# A nanobody against a bacterial RNA helicase

Let's begin with a glutamate. It sits on a loop of our target, an RNA helicase from Gammaproteobacteria, where a nanobody surrounds it with arginine and tyrosine side chains. Every structure and change in binding here is computed, and none has been checked by measurement.

Here is the target: MDPRLARMVLEAQKHGCVREAMIITSALSIQDPRERPMDKQQASDEKHRRFHDKESDFLAFVNLWNYLGEQQKALSSNQFRRQCRVDFLNYLRVREWQDIYTQLRQVVKELGIPVNSEPAEYREIHIALLTGLLSHIGMKDAEKQEYTGARNARFSIFPRLRVVQETTQVDHGC

And here is the starting nanobody: DVQLQASGGGSVQAGGSLRLSCVASQNIEIIYNMGWYRQVPGSQRERVALIQGSKTYYAGSVEGRFTISRDNAKNSIYLQMNNLKPEDSAVYYCRAHYGEYYWGQGTQVTVSS

Backbone model:
């Protein structure tokens, strides 16, 4: 298991949010499934606003995951694929995300780490992820003798989270 | 911005029932994450019930007695509170997450012995 992933899961255990941590870390391993076509930017933004979190794009992935789980439970396979298209979501990337999550969940269970059955409060998820990210950044900096600010380090460690920059800036502006 | 209006609080004897309502002002999307919280003076606000889409979750102290429900056509959630106890007395707040957290004004629930 990737040591960065292991540390983040262990920190999430302290805050009762292992499930949410697995969702988020799995999302960091795929290309963002949210699509923003040039000719439909306003429509896609309106659909994706349902999942948006002003303070963290990490929490947006939790919201999106929960939504997708409900849609998949309610819809046939064909209907679910169509719903992804209506929601401006890349179906193949959603499937990849779910596959990675399943693999991670099996590893976490084999390690005997309990997975919370109730949704964690967003504050606890946020604290666990930021604390785990800062701890990982500090370790990485000490080993490699270089450190970037928390904002830049997030982009360096999670390069697929280009939307995190917008969430971070909104928090400062609001 | 989401505005939330909570109502339905009041005074009731132990063993009684109340139904709280919370209406959201937004007319665009299903507000996926909503819930009820309560606060006794001098204490932190605590989660009572949560609804995420079709899934519901309850604090252990209210499970089996309280039921959260959603009416998407009315942009509303409800909290049916049965078999009320004096320890359920609190200010009850509804909360929605839609880009950020939005809180309703509290509604007082008072349960007398």
């Amino acid at each position: 298991m990737d040591p960065r992933l292991a540390r983040m899961v262990l920190e999430a255990q302290k805050h009762g949010c292992v499930r949410e941590a697995m969702i988020i870390t799995s999302a960091l391993s795929i290309q963002d499934p949210r699509e923003r076509p040039m000719d439909k930017q306003q429509a896609s933004d309106e659909k994706h606003r349902r999942f948006h979190d002003k303070e963290s794009d990490f929490l947006a992935f939790v919201n999106l995951w929960n939504y997708l789980g409900e849609q998949q439970k309610a819809l046939s396979s064909n209907q679910f694929r169509r719903q992804c298209r209506v929601d401006f979501l890349n179906y193949l990337r959603v499937r990849e995300w779910q596959d990675i999550y399943t693999q991670l969940r099996q590893v976490v269970k084999e390690l005997g780490i309990p997975v919370n059955s109730e949704p964690a409060e967003y504050r606890e998820i946020h604290i666990a992820l930021l604390t785990g990210l800062l701890s990982h950044i500090g370790m990485k900096d000490a080993e490699k003798q270089e450190y970037t600010g928390a904002r830049n380090a997030r982009f360096s460690i999670f390069p697929r989270l280009r939307v995190v920059q917008e969430t971070t800036q909104v928090d400062h502006g609001c | 911005d989401v505005q939330l209006q909570a109502s339905g609080g009041g005074s009731v004897q132990a063993g009684g029932s109340l139904r709280l309502s919370c209406v959201a002002s937004q007319n665009i999307e299903i507000i996926y994450n909503m819930g009820w919280y309560r606060q006794v003076p001098g204490s932190q606000r605590e989660r009572v019930a949560l609804i995420q889409g079709s899934k519901t979750y309850y604090a252990g102290s209210v499970e089996g007695r309280f039921t959260i429900s959603r009416d998407n056509a009315k942009n509303s959630i409800y909290l049916q509170m049965n078999n009320l106890k004096p320890e359920d007395s609190a200010v009850y707040y509804c909360r929605a997450h839609y880009g950020e957290y939005y809180w309703g004004q509290g509604t007082q629930v008072t349960v007398s012995s």

With each chain numbered sequentially, that glutamate is the target's E121, held by the binder's Y37, R47 and R95. The site also takes in the target's loop at H52 to K54 and helices bearing R49, R50, N66, Y67 and E70. Each variant is built on the best design so far, which I call the parent.

## The loop contacts and CDR1

We start with L50I/E100K. In CDR2, L50 rests against the target's P119, and in CDR3, E100 forms a salt bridge with the target's K54. My summary of the prediction is "far worse". The model finds no reliable placement for this binder. Lysine facing lysine could repel, but either swap may be responsible.

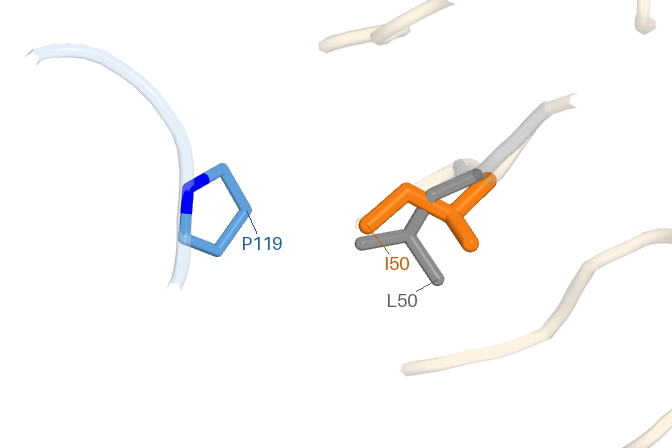
L50I is drawn on the parent's pose beside P119, with the old side chain gray, the new one orange and the target blue. These views use one predicted model apiece and draw its polar contacts as dashes; the discussion ignores those that don't recur across predictions.

Next comes Q52F/Y101M. Q52 in CDR2 lies against the target's P119, and Y101 in CDR3 against its Y122. Grafting these onto the parent improves the predicted grip, so this becomes our parent. F52 covers the target's N66 as well as P119, M101 stays on Y122, and the binder's Y32 lets go of N66. Either new side chain might fit better.

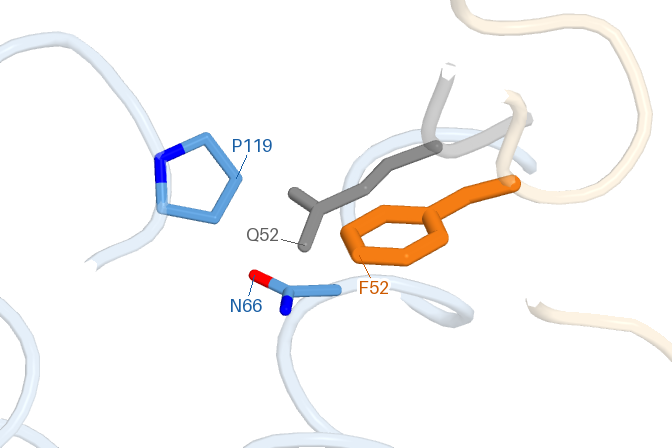
Q52F is shown with the target's N66 and P119.

Now take Y32D in CDR1, where the tyrosine leans on the target's Y67. This swap makes the binder stickier in the model, and we keep it. D32 forms a salt bridge with the target's R50, so a charge pair seems to be worth more here than aromatic packing.

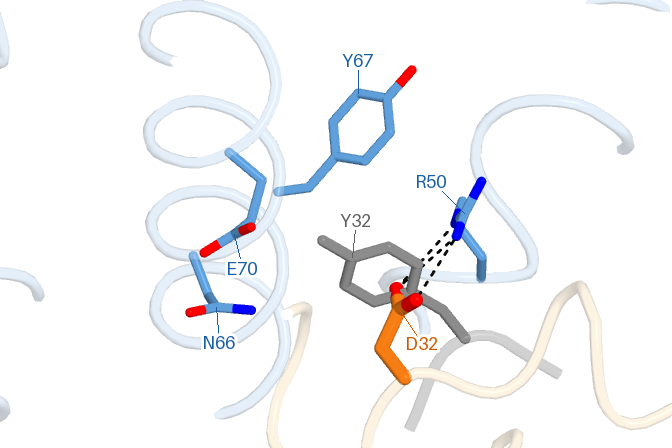
Y32D is shown with the target's R50, N66, Y67 and E70.

## Aromatic positions in CDR2 and CDR3

Y57F/Y58F removes the hydroxyls from neighboring CDR2 tyrosines. Y57 lies across the target's E118 and P119, while Y58 only grazes E118. The predicted hold is looser than the parent's. The phenylalanines touch the same residues, so the contacts don't explain the loss.

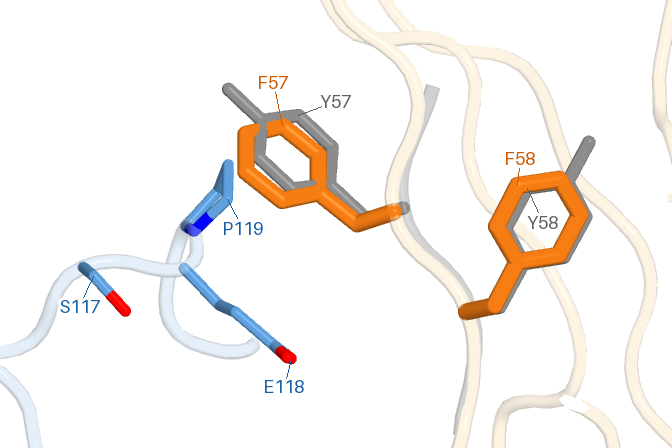
Y57F/Y58F is shown with the target's S117, E118 and P119.

Y57N/G99D replaces that same Y57 ring, along with a CDR3 glycine whose backbone hydrogen-bonds to that of the target's K54. This variant is predicted to be a far weaker binder, and it has no dependable pose. Losing a ring against proline could be costly, though this pair alone can't tell us.

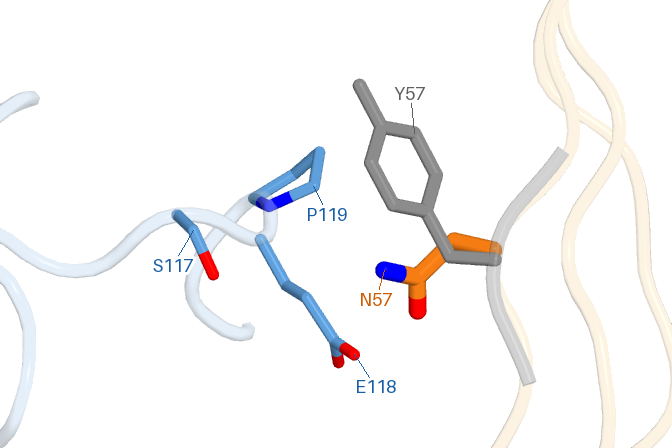
Y57N is drawn on the parent's pose near the target's S117, E118 and P119.

Y98E/G99D changes that glycine together with Y98, which rests on the target's R49. The computed verdict is much worse. D99 keeps the backbone bond and adds a salt bridge to K54, but E98 leaves R49 and only brushes the target's H52 and N63. The binder's N33 loses its hydrogen bond to the target's Y122, and the binder's E100 comes near the target's E55. I suspect too much negative charge beside an already acidic loop.

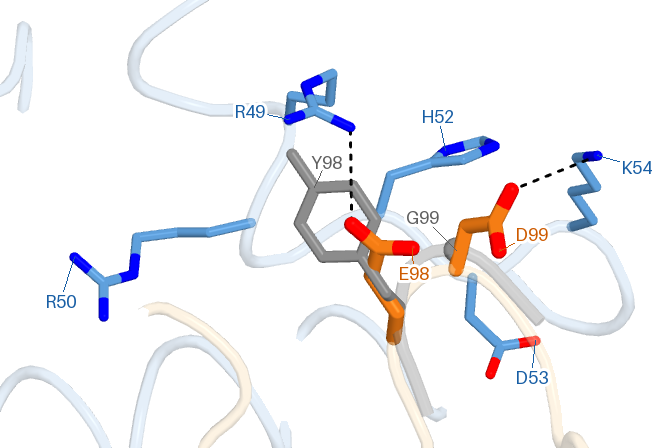
Y98E/G99D is shown with the target's R49, R50, H52, D53 and K54.

In F52Y/Y98A, the outgoing rings touch the target's N66 and P119, and its R49, respectively. Together the swaps leave the predicted grip about the same, so the parent stays. Y52 adds hydrogen bonds to the target's N63 and N66, while A98 makes no lasting contact. A gain may cancel a loss, or neither may matter much.

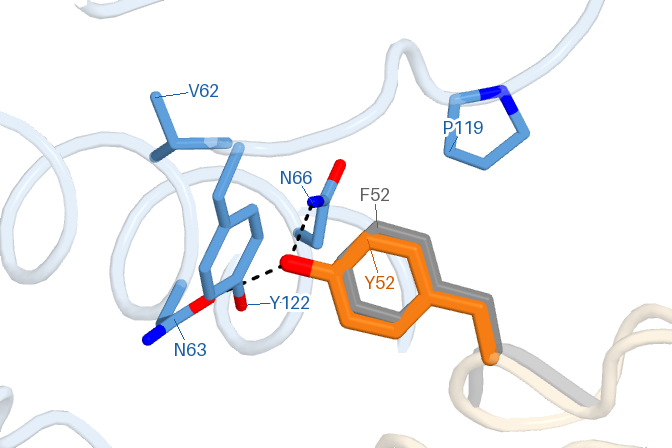
F52Y is shown with the target's V62, N63, N66, P119 and Y122.

## The helical face

I30N/F52Q changes a CDR1 isoleucine that skims the target's R50, and returns the phenylalanine on N66 and P119 to glutamine. The binder comes out stickier in the prediction, and we carry both swaps forward. N30 also just skims R50, Q52 touches what F52 did, and the binder's N33 loses its bond to the target's Y122. These contacts don't account for the gain, but position 52 apparently needs no ring.

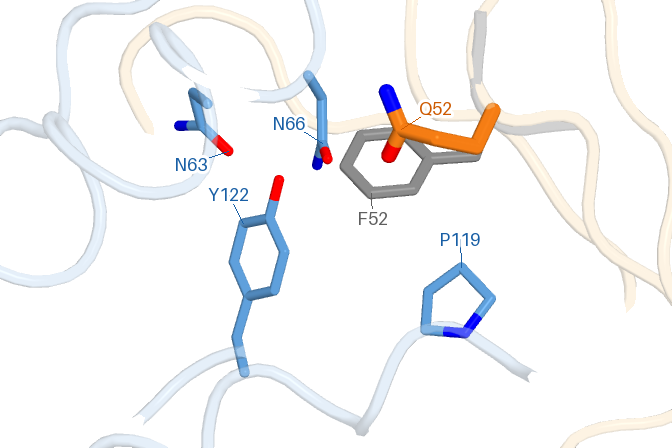
F52Q is shown with the target's N63, N66, P119 and Y122.

G53V adds a side chain in CDR2, where glycine hardly reaches the target's E70. The modelled hold is tighter, and this is our new parent. V53 nestles against the target's N66, Y67 and E70. The binder's Q52 gains a hydrogen bond to N66, although its S54 loses a backbone bond to E70. Valine probably fills empty space along the helix.

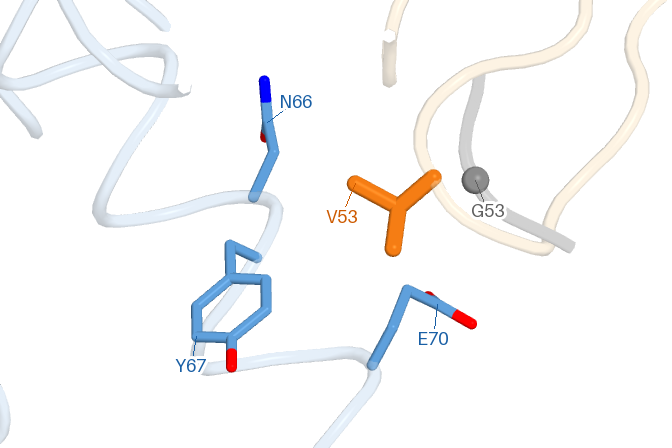
G53V is shown with the target's N66, Y67 and E70.

D32S replaces the aspartate paired with the target's R50. We get a weaker predicted binder. Serine finds no stable partner, and a hydrogen bond that the parent's N30 now makes to R50 disappears too. The aspartate may hold the arginine where N30 can reach it.

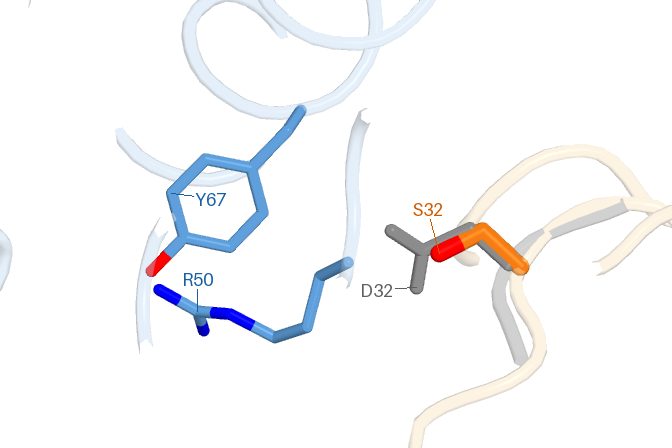
D32S is shown with the target's R50 and Y67.

S54N changes a CDR2 serine that hydrogen-bonds to the target's E70. In a word, the prediction is neutral, and we keep serine. Asparagine rests against E70 without that bond, which suggests the bond is dispensable.

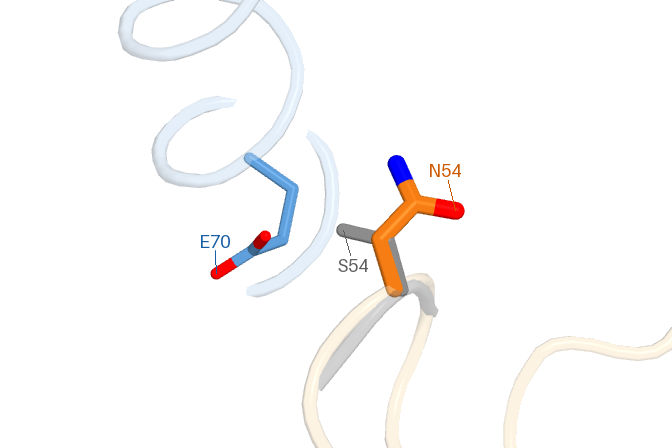
S54N is shown with the target's E70.

## Around the target's charged residues

Here is G99D alone, at the backbone contact with the target's K54. Grafting it on leaves the computed grip essentially unchanged, and we pass it over. D99 preserves the backbone bond, with no salt bridge this time. The earlier losses with G99D therefore more likely involve Y57N and Y98E, alone or in combination with it, though the parent has changed since.

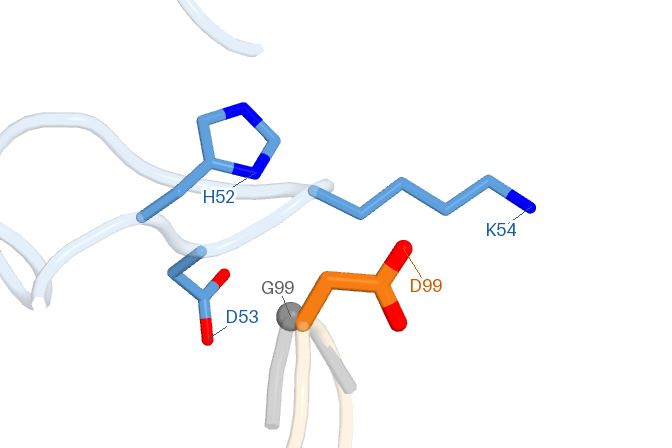
G99D is shown with the target's H52, D53 and K54.

D32A takes us back to the salt bridge with the target's R50. The binder is predicted to be less sticky. Alanine makes no persistent contact, and the binder's N30 again loses its bond to R50. Since serine and alanine behave alike, the missing charge is the likely cause.

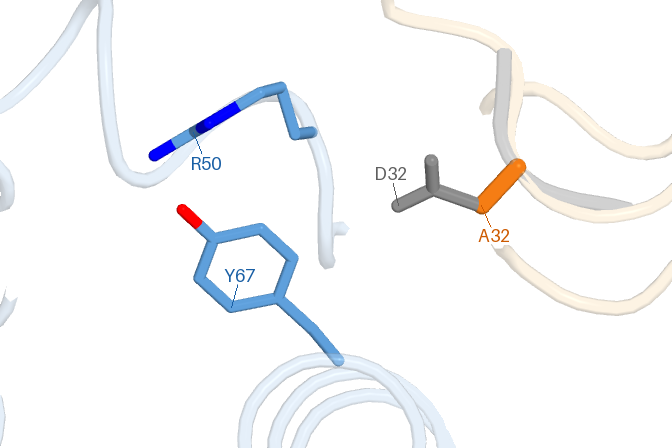
D32A is shown with the target's R50 and Y67.

R95K alters the CDR3 arginine that pairs with the target's E121. The expected hold stays about as it was, and arginine remains. Lysine scarcely reaches E121, so perhaps the framework's Y37 and R47 secure that glutamate well enough.

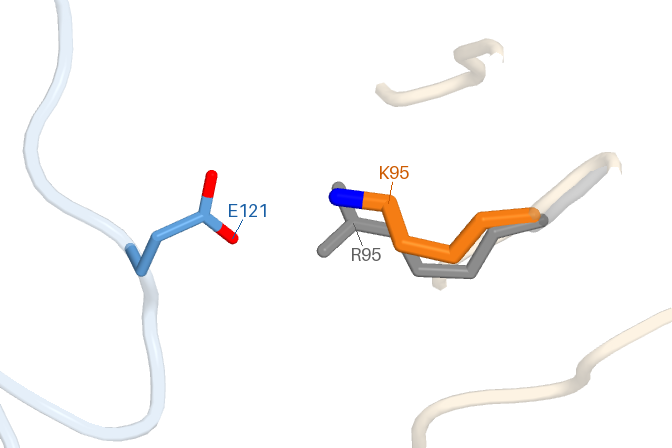
R95K is shown with the target's E121.

D32F/V53G replaces both the partner of the target's R50 and the valine on its N66, Y67 and E70. This is a far weaker binder by prediction. F32 settles on N66 and Y67, G53 hardly meets E70, and the hydrogen bonds from the binder's N30 and Q52 are gone. The ring seemingly cannot make up for losing both the charge pair and the valine.

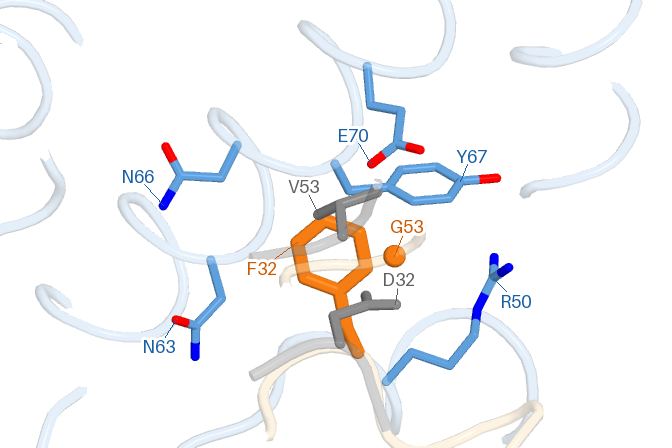
D32F/V53G is shown with the target's R50, N63, N66, Y67 and E70.

N30R/D32Y changes both CDR1 residues bonded to the target's R50. I'd sum up the prediction as much worse. R30 only brushes the target's E46 and R50, while Y32 lies on its N63, N66 and Y67 and hydrogen-bonds to N66. CDR2 gains backbone bonds to the target's E70 but gives up contacts with N66 and P119. Plausibly, R50 has lost its partners and the ring crowds CDR2.

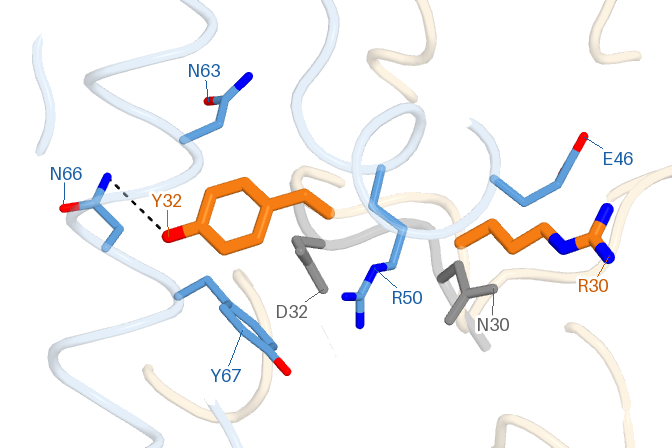
N30R/D32Y is shown with the target's E46, R50, N63, N66 and Y67.

E29D shortens a CDR1 glutamate at the fringe of the target's R50. The predicted grip is about the same, and the parent stands. Aspartate is just as peripheral, probably too distant to matter.

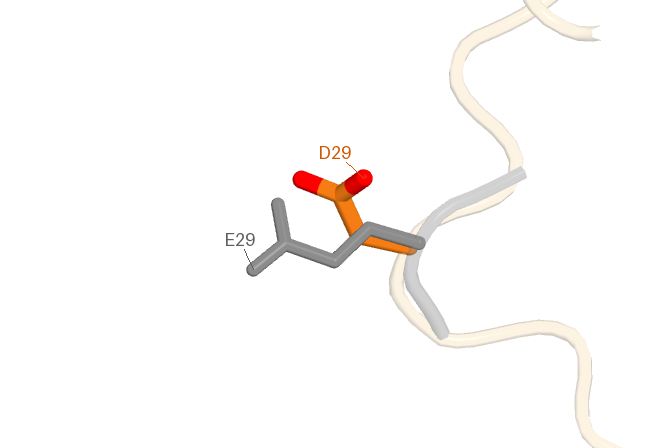
E29D is shown with no target residue close enough to draw.

## The whole interface

The best design carries I30N, Y32D, G53V and Y101M, with position 52 back at glutamine. It is confidently posed and predicted to bind far better than the start.

Here is its sequence: DVQLQASGGGSVQAGGSLRLSCVASQNIENIDNMGWYRQVPGSQRERVALIQVSKTYYAGSVEGRFTISRDNAKNSIYLQMNNLKPEDSAVYYCRAHYGEMYWGQGTQVTVSS

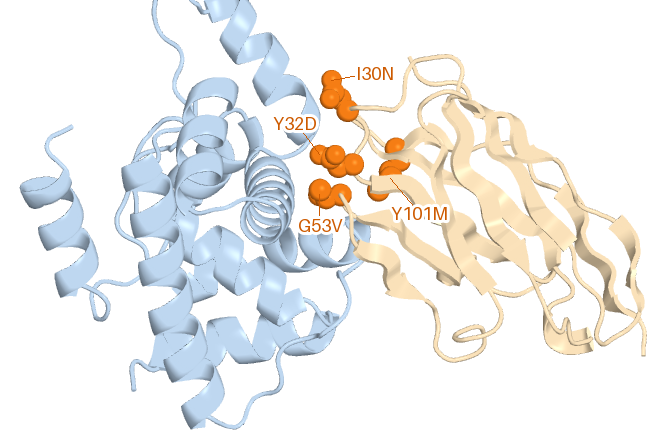
The final complex shows the target in pale blue, the binder in pale orange and side chains that differ from the start as orange spheres.

So what does this target want? The predictions favor aspartate at binder position 32 to pair with the target's R50, and a compact hydrophobic valine at 53 against its N66, Y67 and E70. Those have the clearest support. Asparagine at 30 and methionine at 101 suit R50 and Y122, though neither is tested alone.

The modelled interface also rests on the binder's Y37 and R47 at the target's E121, its L50, Q52 and Y57 over P119, and its H97 and position 99 backbone along D53 and K54. Positions 29, 54, 95 and 99 each tolerate the swap tried alone there.

The predictions argue against an uncharged residue at 32 and, less firmly because the swaps come in pairs, against replacing the tyrosines at 57 and 58, putting acids at both 98 and 99, or combining isoleucine at 50 with a lysine at 100 facing the target's K54.